Side-chain edits in a nanobody modelled against a HisA/HisF family protein

The target is a HisA/HisF family protein from Methanobacteriales, or possibly one domain of it. The site spans helices and adjoining loops, and mixes charged side chains with nonpolar surface and accessible backbone. The binder is a 119-residue nanobody. All structures and binding outcomes here are predicted, not measured.

Target sequence: MIIPVLDIKNGEAVSGKSGMRETYKPLKTVFTDSSDPLKIAVSLKDAGAQRMYIADLDAIEGKGSNLNVIKEINRIIPVMFDAGANDVRSVAKTLNVASKAIVATETLHSFEDLDEIFESFEKDKLIVSIDIKNNHILSKYMDTNFDTLINKIADLKPDEIILLDISRVGTEKGVDQGFIDRLSKVETSIIIGGGIRDEDIDVLSKSSVEKFLVGSALHKGKIRHSFQ

Starting nanobody sequence: QVKLQESGGGLVQPGESLTLSCAVSVRDFDDYMLGWYRQAPGKQREMVASIVSEENIFYLDSVKGRFTVSRDNTKNTVKLQMNSLKPEDTAIYYCNADYLETIFSDGYWGQGTQVTVSS

Backbone model:
Amino acid sequence: MIIPVLDIKNGEAVSGKSGMRETYKPLKTVFTDSSDPLKIAVSLKDAGAQRMYIADLDAIEGKGSNLNVIKEINRIIPVMFDAGANDVRSVAKTLNVASKAIVATETLHSFEDLDEIFESFEKDKLIVSIDIKNNHILSKYMDTNFDTLINKIADLKPDEIILLDISRVGTEKGVDQGFIDRLSKVETSIIIGGGIRDEDIDVLSKSSVEKFLVGSALHKGKIRHSFQ
Amino acid sequence: QVKLQESGGGLVQPGESLTLSCAVSVRDFDDYMLGWYRQAPGKQREMVASIVSEENIFYLDSVKGRFTVSRDNTKNTVKLQMNSLKPEDTAIYYCNADYLETIFSDGYWGQGTQVTVSS
């Protein structure tokens, strides 16, 4: 399954370099001649997309939000939404506009906060994102490692997790196989993102990975695989 | 000035019921997520229930099936029906109203009402 990726900033779909958020510019996509997130979502649905991943860069950075456009998109196609949600309250607000809330290691304050989130919401509403930058777990507030995090995921038993290398987003570079191998031992559905190319889908589909977040390569028309 | 006023707390026996009510003085009540939080001694405050609409209601796992949250948008009130109360439900219960248009806000809090379930 290919899950299209949009990043939204100031009400517009944007693209950027290798995790460098300050370099974002209006998204150019083969699906429509507009950077309007709603028009792009309609075109992706018409092309066969079943779900979408959307990051609200304004909300993540604390500079505002784009919640109304997310809510409109979610009426068309189920959205898994990254607004930087990191506690029960921010997850509840995320779920007001989207089908699933993403809780990312980047913005999570503690594993105790993650426990409270999983006690408060159904597992089918939550996705834990493991964010990687330069081969390390990206976190503003936690000093953790893969072994600790994998044990936490195995304890919580989420329905879905994302492995995302944000240093590779928008660059078409592949995801590190070592991270995938360690996560394959967890009984959960793994979604892989960060620099996914068409050939990566062929290779990774031979393992236990069936779901892919695809941004740059998809919007450039370089993906031949079905959205399903 | 926004004010939240809780009522309905008290001392009860295990298995009994209480109804908490909160009056919320905001202009656009529909623009708020309403919630009930609790804090037991020595514990962190936790969300018990939240409601945006009948289609968007969340409960803490330990209270599912026993507690029911509701809102009345004509009276600007949120209620928590607490059935089959247990000693572990003993806490101060806080009403919260939090603006839906922002992901990161603390919202407005009531003063809290004590619920005590004897052991």

Numbering is sequential along each chain and follows no antibody scheme. In the starting model, the binder's CDR3 loop lies across target Arg89 and Lys93, CDR2 meets target Ala92, Leu95, Asn96 and Phe121, and the framework reaches target Glu119 and Glu122. Each mutant is made from and compared with the reference, the best design so far, which is initially the starting nanobody.

In the predictions, tyrosine in place of Leu100 in CDR3 appears to compromise binding severely. The leucine rests against target Asn96, whereas the mutant cannot be placed on the target with confidence. A large, rigid ring may be hard to accommodate here, although there are no reliable contacts to confirm this.

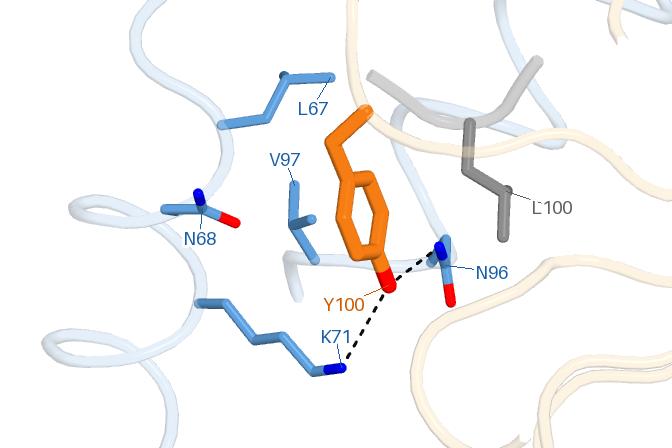
Tyrosine in place of Leu100 near target Leu67, Asn68 and Asn96, with the old side chain gray, the new one orange and target residues blue. Each close-up shows one of several predicted models, with close polar atoms joined by dashes; the description keeps to bonds found in a majority of the models.

With glutamine in place of Asp98 in CDR3, the predicted interaction is badly undermined. The aspartate forms salt bridges with target Arg89 and Lys93, and the mutant has no dependable binding geometry. Glutamine can form hydrogen bonds but is uncharged, which suggests that these basic residues need an acidic partner.

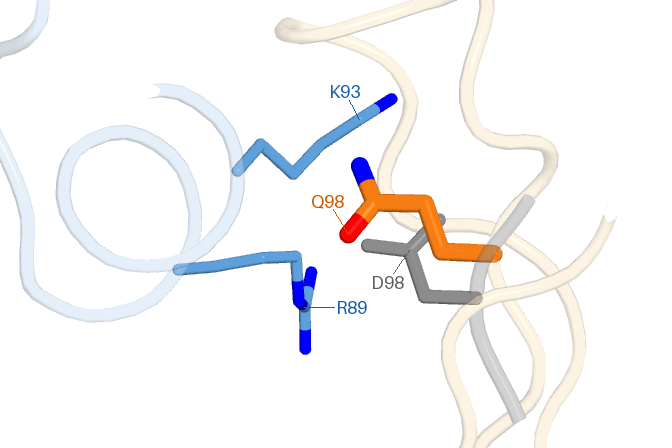
Glutamine in place of Asp98, with target Arg89 and Lys93.

The effect of tryptophan in place of Asp98 is a large fall in predicted target engagement. Again no credible complex emerges. Tryptophan removes the charge that pairs with target Arg89 and Lys93, and any stacking its ring might offer these cations appears to be no substitute.

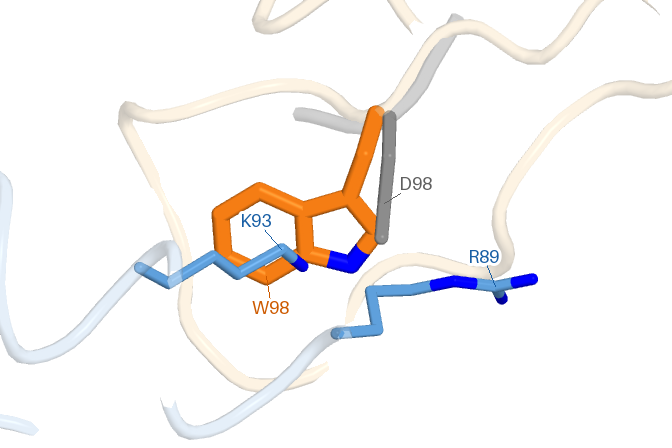
Tryptophan in place of Asp98, overlaid on the reference pose beside target Arg89 and Lys93.

The binder is next altered by valine in place of Met33 in CDR1 and isoleucine in place of Phe58 in CDR2. Its predicted grip is greatly loosened. The methionine contacts target Ala92 and Lys93, and the phenylalanine covers target Ala92, Leu95 and Phe121, but the mutant's placement is uncertain. Shorter, branched side chains may leave this largely nonpolar patch poorly filled, though neither edit can be blamed alone.

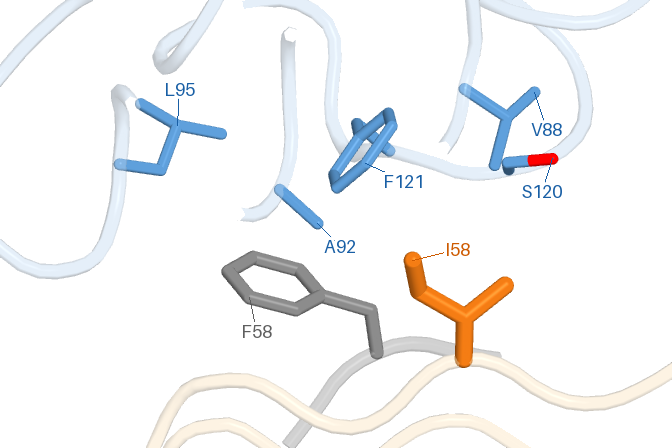
Isoleucine in place of Phe58, with target Ala92, Leu95 and Phe121.

As modelled, asparagine in place of Tyr59, valine in place of Ile103, leucine in place of Phe104 and lysine in place of Gly107 together appear to weaken binding sharply. In the reference CDR3, Ile103 sits against target Leu67, Ala83, Ser90 and Lys93, Phe104 covers target Gly84, Ala85 and Ser90, and Gly107 grazes target Arg89. Tyr59 in CDR2 only skims target Glu119 and Ser120. The mutant gives no trustworthy complex. Reduced packing and a new positive charge near the arginine are plausible causes that cannot be separated.

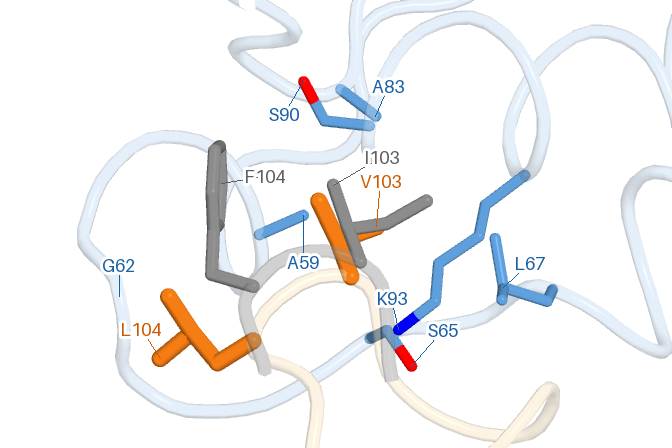
Valine in place of Ile103 and leucine in place of Phe104, with target Leu67, Ala83, Ser90 and Lys93.

With isoleucine in place of Val52 in CDR2 and valine in place of Thr102 in CDR3, the predicted interaction is essentially undisturbed. Position 52 still meets target Asn96, and position 102 keeps its hydrogen bond to target Lys93, which uses the binder's backbone and so needs no threonine hydroxyl. Elsewhere, binder Met33 and Met47 gain contact with target Arg89 and Ser120, respectively, while binder Leu100 loses its packing against target Asn96. Neither edit is retained.

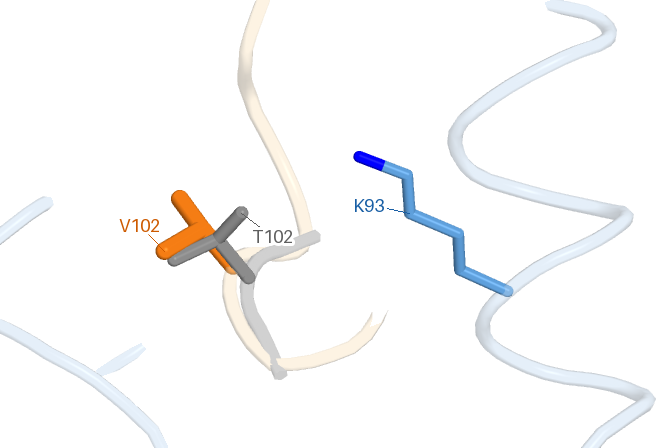
Valine in place of Thr102, with target Lys93.

The effect of tyrosine in place of Phe104 in CDR3 is reduced engagement in the model. The tyrosine forms a hydrogen bond to the backbone of target Gly84, but the original packing against target Gly84, Ala85 and Ser90 is lost. The added hydroxyl may make the side chain too long to settle against this loop.

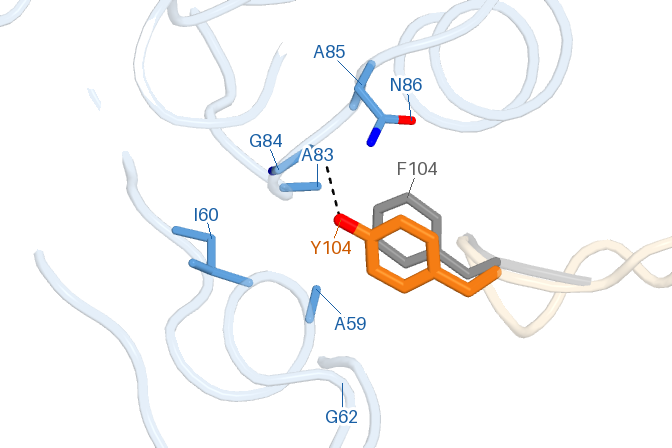
Tyrosine in place of Phe104, with target Ala83, Gly84, Ala85 and Asn86.

The binder is altered by asparagine in place of Leu100, and its computed grip becomes far looser. The leucine's contact with target Asn96 gives way to an unresolved binding mode. Asparagine is close to leucine in size, so this result and the tyrosine result together suggest a preference for an aliphatic side chain at position 100.

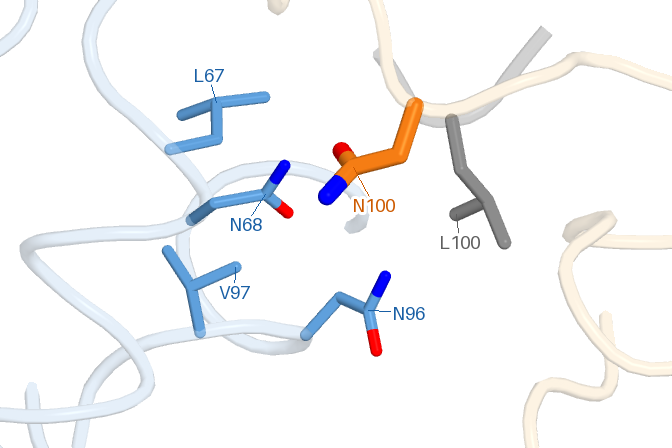
Asparagine in place of Leu100, with target Leu67, Asn68, Asn96 and Val97.

By prediction, tryptophan in place of Phe58 in CDR2 appears to compromise binding. The larger ring leaves target Ala92, Leu95 and Phe121 for Val88 and Ser120, hydrogen bonding to the serine. Other contacts shift too: binder Asn56 trades its hydrogen bond with target Asn96 for one to the Ala92 backbone, and binder Asp61 loses its backbone bond to target Glu119. The extra bulk seems to displace the binder.

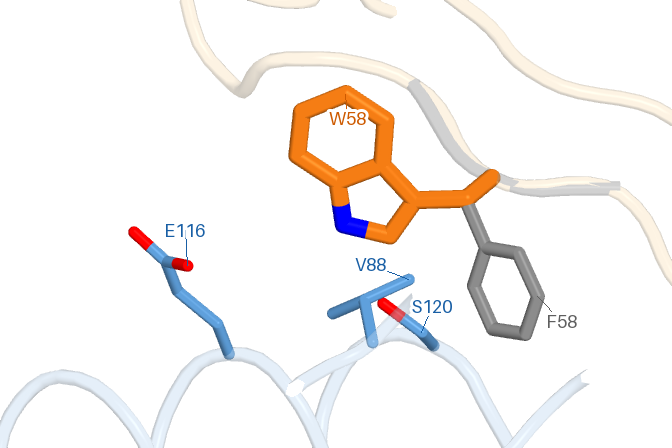
Tryptophan in place of Phe58 near target Val88, Glu116 and Ser120, with the reference binder overlaid on the new pose.

With tyrosine in place of Asn56 in CDR2, the modelled interaction stays about the same. A hydrogen bond to target Asn96 is exchanged for packing against target Leu95 and Asn96. Binder Met33 gains packing against target Arg89, while binder Asp98 and Leu100 lose some of theirs. Gains and losses may roughly cancel, and the starting design remains the reference.

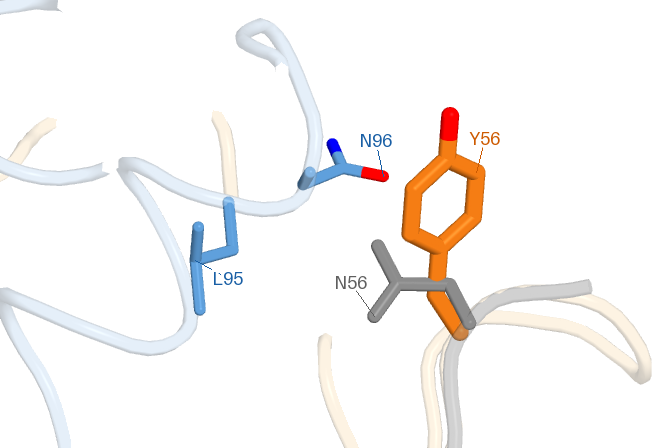
Tyrosine in place of Asn56, with target Leu95 and Asn96.

The effect of isoleucine in place of Leu100 is improved predicted engagement, and this mutant becomes the reference. Whereas leucine lies against target Asn96, isoleucine only brushes that residue and target Leu67, so its own contacts do not explain the gain. Binder Met33 now reaches target Arg89, and binder Asn56 moves its hydrogen bond from target Asn96 to the Leu95 backbone. Branching nearer the main chain may favor a useful CDR3 shape while preserving aliphatic character.

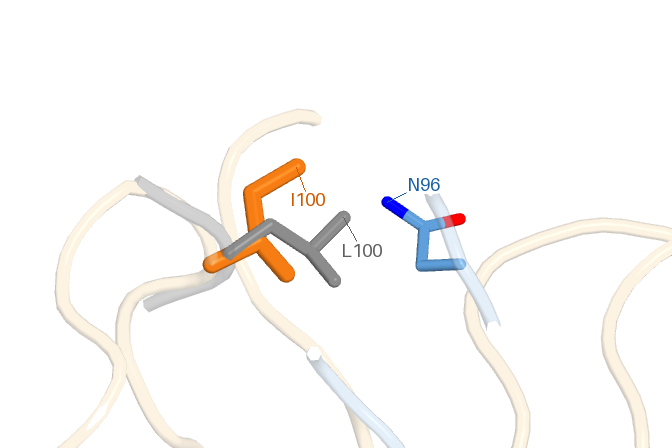
Isoleucine in place of Leu100, with target Asn96.

The binder is then altered by glutamine in place of Met33, tyrosine in place of Asp98, leucine in place of Ile100 and arginine in place of Asp106. Its expected grip is drastically loosened, with no convincing arrangement on the target. In the reference, Met33 contacts target Arg89, Ala92 and Lys93, Asp98 pairs with the arginine and lysine, and Asp106 pairs with the arginine. Removing these CDR3 acids and adding a positive charge probably sets up repulsion, although the polar glutamine and the reversion at position 100 may contribute.

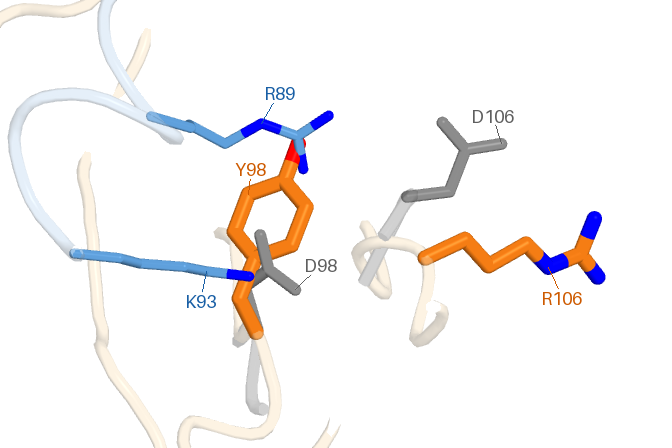
Arginine in place of Asp106 and tyrosine in place of Asp98, overlaid on the reference pose beside target Arg89 and Lys93.

In the predictions, threonine in place of Ser53 and histidine in place of Phe104 appear to boost binding, and both are carried forward. Position 53 in CDR2 makes no persistent target contact before or after. In CDR3, phenylalanine packing against target Gly84 and Ser90 gives way to histidine hydrogen bonds with the backbone of target Ala83 and Gly84. A compact polar ring may suit this loop better than the longer tyrosine, but the histidine is not tested alone.

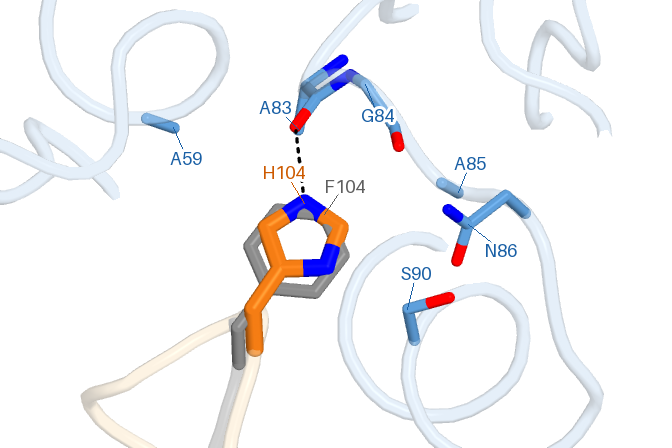
Histidine in place of Phe104, with target Ala83, Gly84, Ala85 and Ser90.

With glutamate in place of Asp98, the computed interaction is undermined. Position 98 keeps its salt bridges to target Arg89 and Lys93, but binder Asp106 loses its bridge to the arginine, which now contacts binder Trp109. The longer acid may disturb the way the arginine is shared, suggesting that reach matters as well as charge.

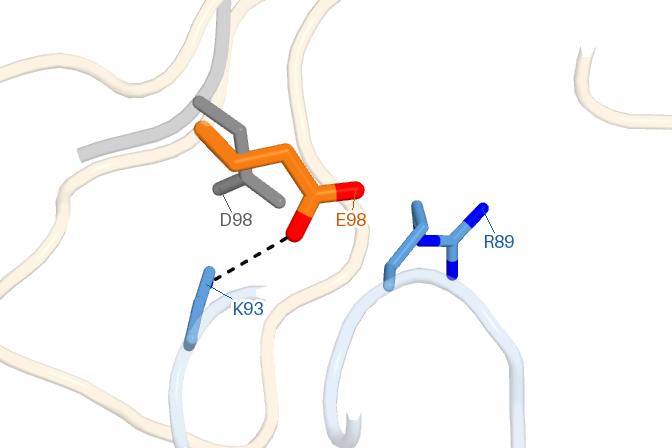
Glutamate in place of Asp98, with target Arg89 and Lys93.

The joint effect of leucine in place of Met33, aspartate in place of Glu54, valine in place of Asn56 and methionine in place of Ile103 is improved predicted engagement, making this mutant the reference. Leu33 in CDR1 retains contact with target Arg89, Ala92 and Lys93, as does Met103 in CDR3 with target Leu67, Ala83, Ser90 and Lys93. In CDR2, Val56 stays against target Asn96 but gives up the hydrogen bond to the Leu95 backbone, and position 54 has no lasting contact in either form. The nonpolar side chains may fit more closely, but the contacts neither explain the gain nor single out an edit.

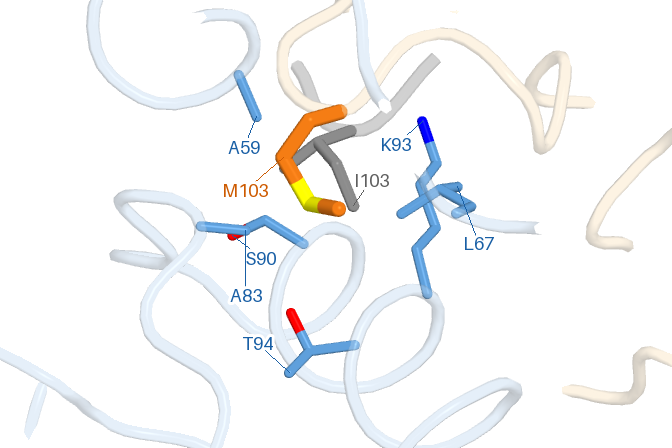
Methionine in place of Ile103, with target Leu67, Ala83, Ser90 and Lys93.

This last mutant is the best design overall and is predicted to bind far better than the starting nanobody, from which it differs by Leu33, Thr53, Asp54, Val56, Ile100, Met103 and His104.

Final sequence: QVKLQESGGGLVQPGESLTLSCAVSVRDFDDYLLGWYRQAPGKQREMVASIVTDEVIFYLDSVKGRFTVSRDNTKNTVKLQMNSLKPEDTAIYYCNADYIETMHSDGYWGQGTQVTVSS

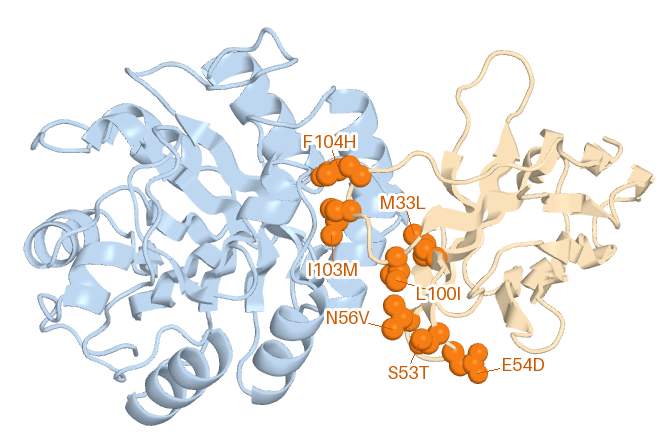
The final complex, with the target pale blue, the binder pale orange and side chains that differ from the start as orange spheres.

The predictions favor a binder that meets target Arg89 and Lys93 with aspartates at positions 98 and 106, supported by CDR3 backbone hydrogen bonds. Around these charges they favor nonpolar packing: phenylalanine at 58 against target Ala92, Leu95 and Phe121, isoleucine at 100, and leucine at 33 with methionine at 103. Histidine at 104 supplies a small polar ring for the target backbone at Ala83 and Gly84, although its support, like that for the choices at 33 and 103, comes only from combined edits. Framework Asp61 and Lys64, never varied, hold target Glu119 and Glu122, while binder positions 52, 56 and 102 appear more tolerant. The predictions argue against neutralizing or lengthening the acid at 98, placing tyrosine or asparagine at 100, enlarging the rings at 58 or 104 and, less certainly, bringing positive charge near target Arg89.